Target, ferredoxin: MKIIHSVEKCIGCGLCASICPDFWEMEDNDNKAHLKGQKSETEEEKEIIEESCAKEAAESCPVQAIEIL

Starting nanobody, numbered sequentially along the chain: QVQLVESGGGLVQTGDSLRLSCAASGRTSSINFMGWFRQAPGKERELVAAIFFIGDFIYYADFAKGRFTISRDNAKNMLYLRMSSLKPEDTAVYYCAALGIVTGYGTRHGKYYWGQGTQVTVSS

All structures and binding outcomes here were computed predictions, and none was measured in an assay.

Trial 1 made Y59→F + Y112→P in the starting nanobody and was predicted to weaken binding greatly. Binder Y59 in CDR2 had rested against target I11, while Y112 in CDR3 had hydrogen-bonded to the backbone of target S60. Proline cannot donate that bond, but the variant could not be placed reliably, and either replacement may have been responsible.

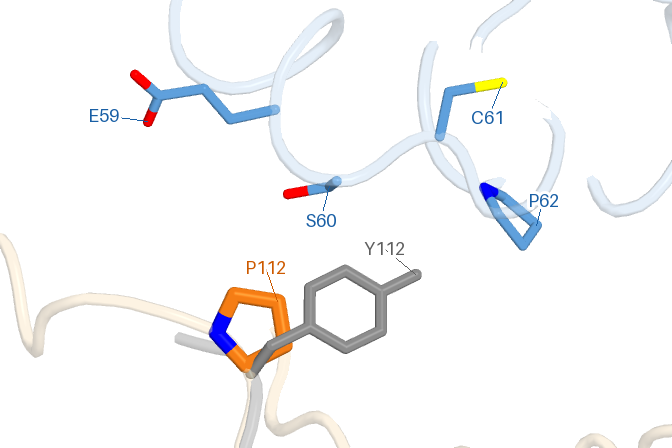
Y112→P overlaid on the earlier pose, with the old side chain gray, the new one orange and target E59, S60, C61 and P62 blue. These views use one predicted model apiece and draw its polar contacts as dashes; the description keeps to bonds found in a majority of the models.

Trial 2, F33→Y + Y59→F + Y112→M, ranked lower than the starting design. Binder F33 in CDR1 had lain against target P62. The replacements added a hydroxyl at that nonpolar contact and removed those at binder positions 59 and 112, plausibly a poor trade, though the new pose was uncertain.

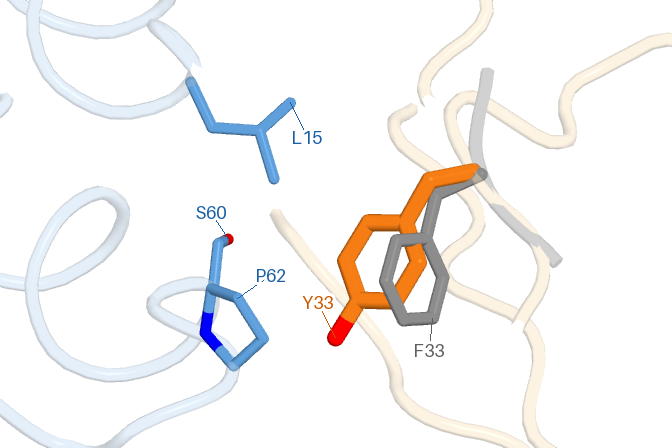
F33→Y beside target L15, S60 and P62.

In trial 3, F52→S + F57→L was predicted to bind far worse. In CDR2, binder F52 had covered target I11, C13, L15 and P62, and binder F57 had also met C13. No dependable pose emerged, but smaller side chains would probably cover less of this hydrophobic patch.

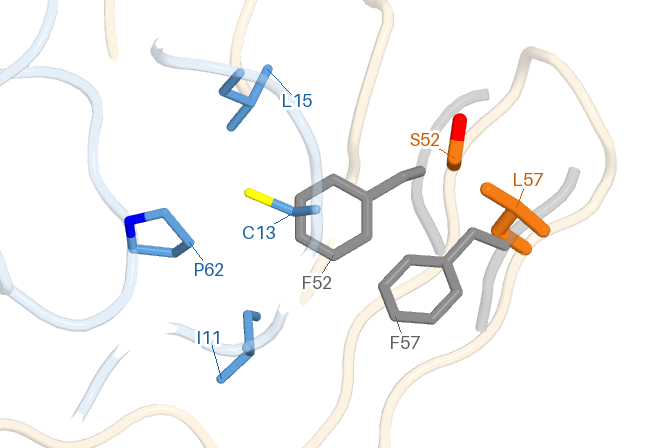
F52→S + F57→L overlaid on the earlier pose near target I11, C13, L15 and P62.

Trial 4 combined F52→N + Y112→K, and predicted affinity was lower. A polar amide replaced the ring on the hydrophobic patch, and a flexible, charged chain replaced the tyrosine against target S60. Either could have loosened the fit, but the new contacts were unclear.

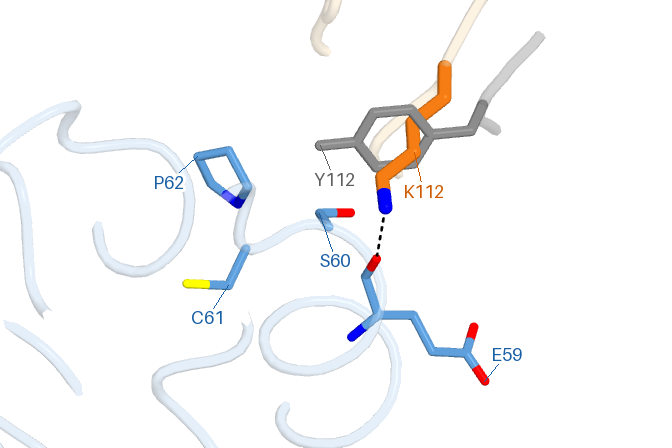
Y112→K with target E59, S60, C61 and P62.

Trial 5, F57→R, left predicted binding about the same. The phenylalanine's contact with target C13 gave way to an arginine that touched target G12 and hydrogen-bonded to its backbone. The polar gain apparently offset the nonpolar loss, and the starting nanobody remained the best design so far.

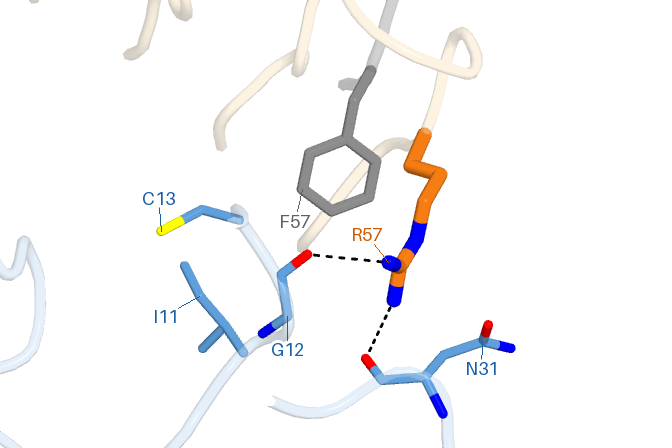
F57→R near target I11, G12, C13 and N31.

Trial 6 introduced N32→D + F52→M + R108→K and was predicted to strengthen binding greatly. Binder position 32 made no steady target contact before or after. M52 kept target C13 and L15 but gave up I11 and P62. In CDR3, K108 retained the contact with target I19 and the hydrogen bond to the S18 backbone, losing arginine's additional bond to S18.

Elsewhere, binder F33 gained target L15, and binder F57 gained target I11 and G12. Methionine is flexible yet hydrophobic, unlike the serine and asparagine tried earlier, so it may have let its neighbors settle closer. No replacement could be credited individually, and all three were carried forward.

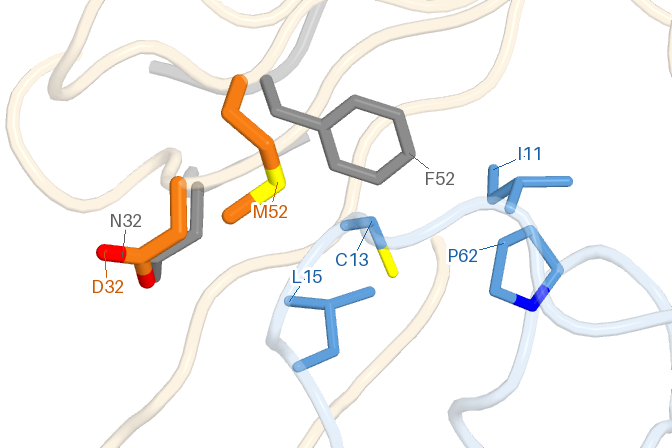
F52→M + N32→D with target I11, C13, L15 and P62.

Trial 7 added Y112→W, with a positive predicted effect. Tryptophan stayed against target S60, moved the hydrogen bond from the backbone of S60 to that of E59, and also reached target P62. The larger ring probably helped by covering the proline while still offering a hydrogen-bond donor. This became the best design so far.

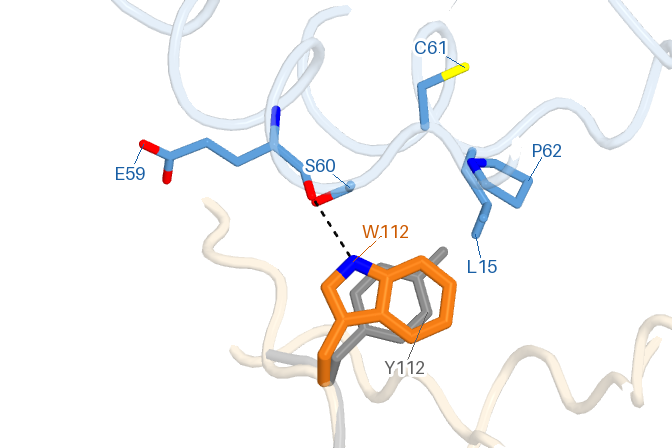
Y112→W among target L15, E59, S60, C61 and P62.

Trial 8, the reversal K108→R, ranked about level and was not kept. Both side chains touched target I19 and bonded to the S18 backbone. Their apparent equivalence suggested that the gain in trial 6 had come mainly from the other replacements.

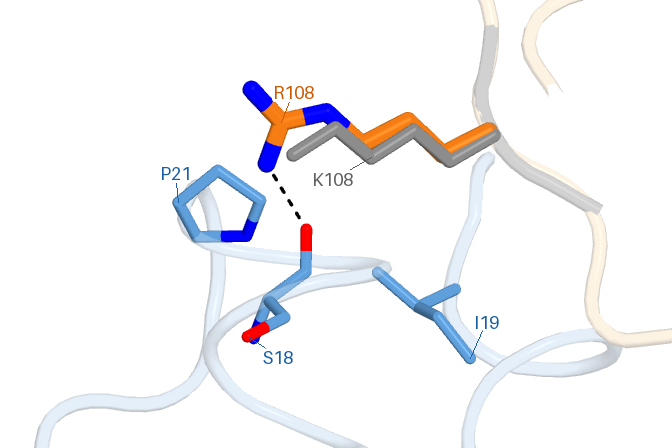
K108→R beside target S18, I19 and P21.

With F57→Y + K108→L + G110→L, trial 9 had much lower predicted affinity. Binder F57 had lain along target I11, G12 and C13, K108 had bonded to target S18, and the G110 backbone had bonded to target E56. A leucine side chain cannot hydrogen-bond and might crowd a site occupied by glycine, but the pose was too uncertain to establish either cause.

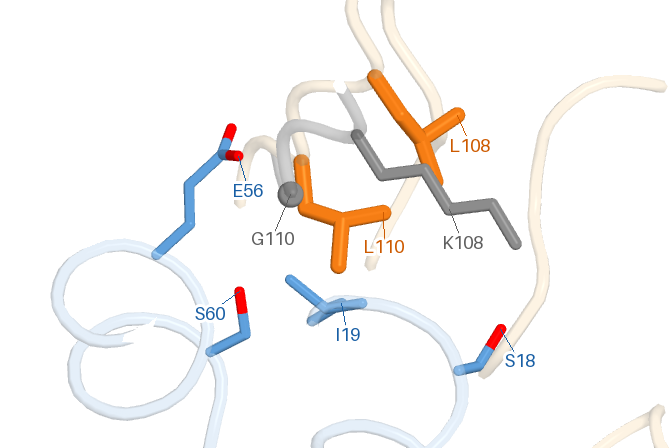
G110→L + K108→L with target S18, I19, E56 and S60.

Trial 10, F57→Y + Y59→F + W112→F, ranked far lower than the best design so far. All three positions stayed aromatic, yet no reliable complex was predicted. Phenylalanine lacks the donor that binder W112 had offered to the target E59 backbone, one possible cause alongside the hydroxyl changes near target I11.

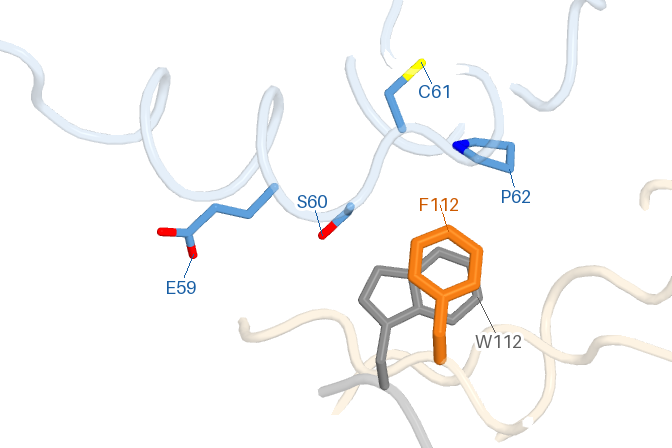
W112→F next to target E59, S60, C61 and P62.

For trial 11, F57→Q + Y59→W + W112→D, the predicted effect was strongly negative. Both binder rings that had met target I11 were changed, and an acid replaced the tryptophan beside target E59. Poorer packing and charge repulsion were plausible, though there was no trustworthy pose to check them against.

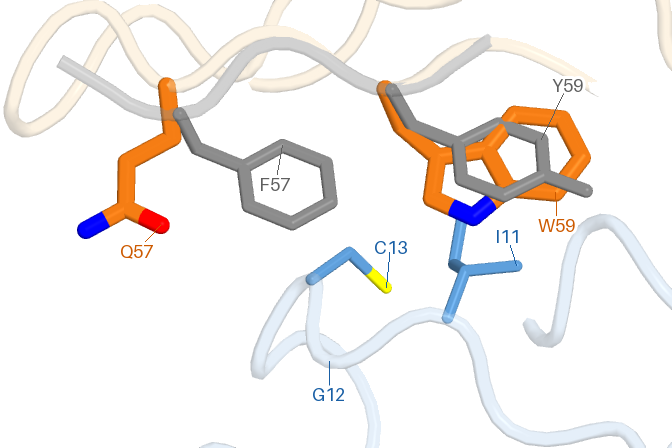
F57→Q + Y59→W overlaid on the earlier pose near target I11, G12 and C13.

Trial 12 paired F57→L + G110→K and was predicted to bind much worse. Lysine might have been expected to suit target E56, to which the glycine backbone had bonded. The variant's placement was unresolved, but bulk at binder position 110, or loss of the ring along target I11 to C13, may have outweighed any attraction.

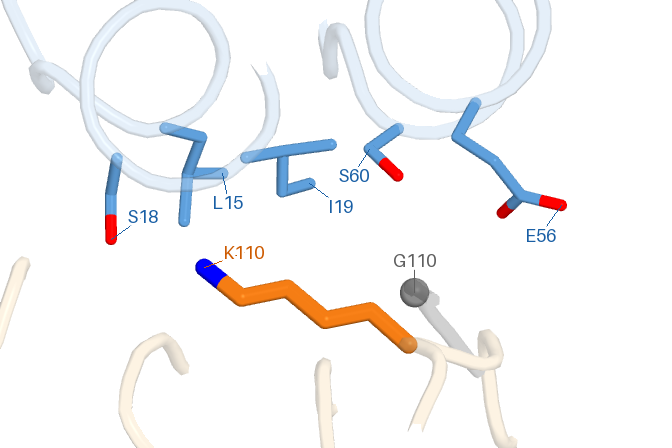
G110→K overlaid on the earlier pose with target L15, S18, I19, E56 and S60.

In trial 13, F33→M + Y59→V + G110→Q was predicted to weaken binding sharply. It removed the binder's F33 ring from target L15 and P62 and its Y59 ring from target I11, and again added a side chain at position 110. Without a credible pose, these effects could not be separated.

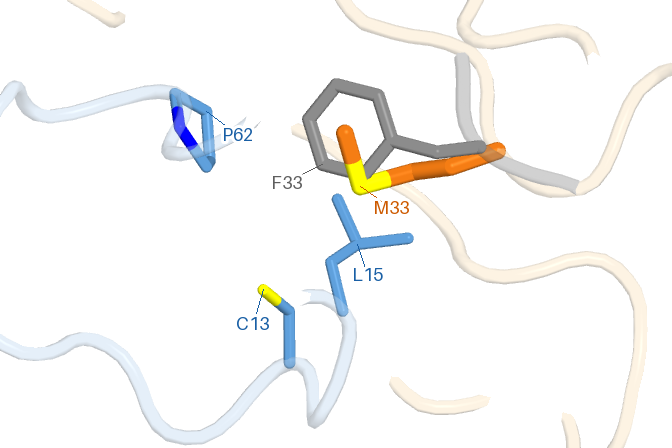
F33→M overlaid on the earlier pose beside target C13, L15 and P62.

Trial 14, F33→Y + F57→L + Y59→V, ranked much lower. The binder rings around target I11 became smaller aliphatic groups, and the ring on target L15 and P62 became more polar. Reduced hydrophobic coverage was a reasonable inference, although the new arrangement remained in doubt.

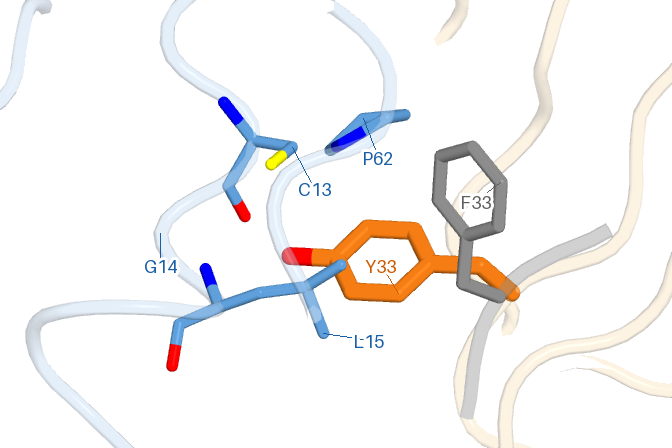
F33→Y overlaid on the earlier pose with target C13, G14, L15 and P62.

Trial 15 made Y59→S alone, and predicted affinity was far lower. Serine still touched target I11, so the contacts alone did not explain the drop. The tyrosine ring probably buried more of the isoleucine or supported neighboring binder residues.

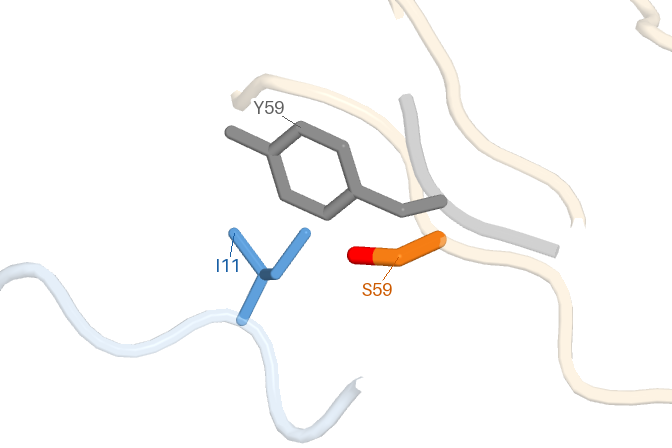
Y59→S beside target I11.

Trial 16, G110→D, was predicted to bind far worse. The backbone hydrogen bond to target E56 survived, but the new carboxylate sat close to that glutamate. Binder I101 and K108 both lost target I19, and K108 also lost its bond to target S18, suggesting that repulsion had displaced part of CDR3. Variants with leucine, lysine or glutamine here had also fared poorly, albeit alongside other replacements, so glycine's size or flexibility may have mattered too.

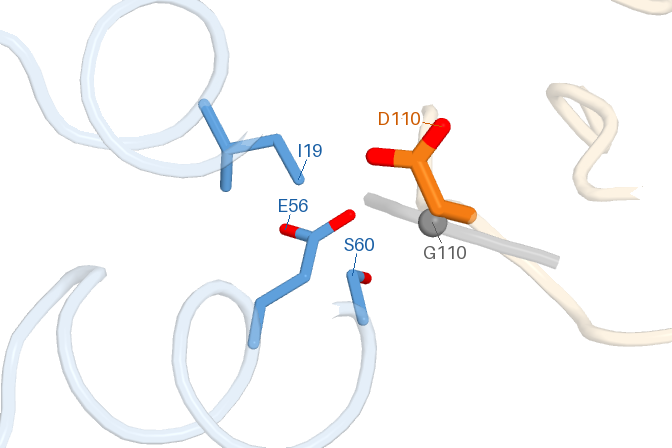
G110→D with target I19, E56 and S60.

Trial 17 combined G55→R + F57→R and ranked higher than the best design so far. Binder G55 had made no steady target contact, whereas R55 lay against target C13 and M26 and formed a salt bridge with D28. Binder position 57 left target I11, G12 and C13 for N31. Nearby, binder F33 gained target C13, binder I54 gained target G14, and binder M52 exchanged target L15 for I11.

Because F57→R alone had been neutral in the starting design, R55's reach to an acidic residue was the likelier source of the gain, although it was never tested alone. Both replacements were kept.

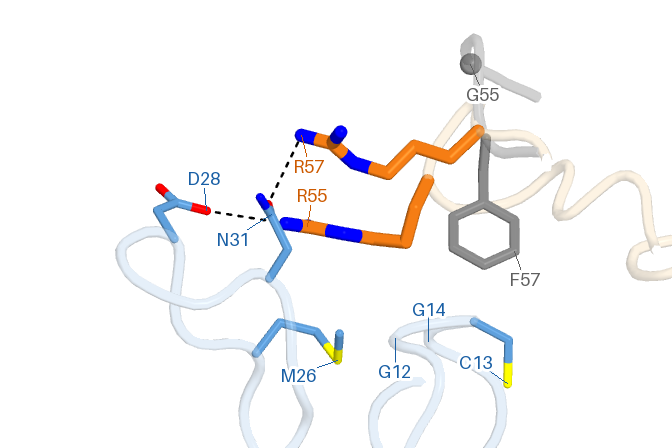
G55→R + F57→R, with the old binder overlaid on the new pose, near target G12, C13, G14, M26, D28 and N31.

The best design overall carried N32→D + F52→M + G55→R + F57→R + R108→K + Y112→W. It was predicted to bind far better than the starting nanobody, with a confidently modelled interface.

Final sequence: QVQLVESGGGLVQTGDSLRLSCAASGRTSSIDFMGWFRQAPGKERELVAAIMFIRDRIYYADFAKGRFTISRDNAKNMLYLRMSSLKPEDTAVYYCAALGIVTGYGTKHGKWYWGQGTQVTVSS

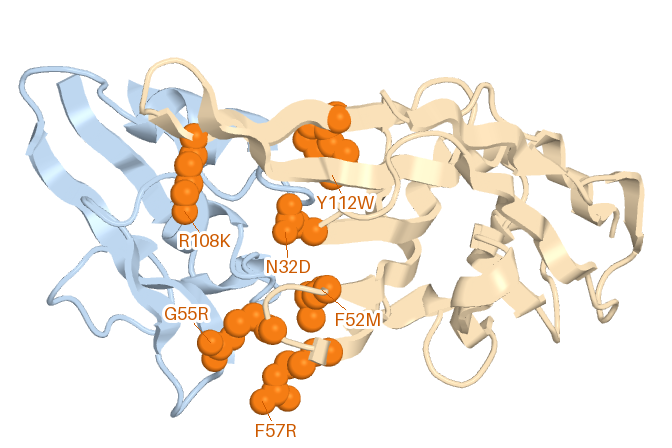
The final complex, with the target pale blue, the binder pale orange and side chains that differ from the start as orange spheres.

The predictions favored hydrophobic cover over target I11, C13, L15 and P62, supplied by the binder's aromatic F33 and Y59 and flexible M52. Binder I54, L99 and I101 also met target L15, while framework F37 and L47 met target P62 and V63, respectively. Around this center, they favored hydrogen-bond donors and long basic side chains: tryptophan at binder position 112 for the target E59 backbone, lysine or arginine at 108 for target S18, and arginine at 55 for target D28, accompanied by arginine at 57. Binder H109 provided the final hydrogen bond to target E56.

The predictions most clearly disfavored shrinking binder Y59 to serine and placing an acid at 110 beside target E56, where glycine remained the safest choice. On the weaker evidence of combined replacements, they also argued against changing binder F33, putting small polar residues at 52, or giving up the aromatic donor at 112.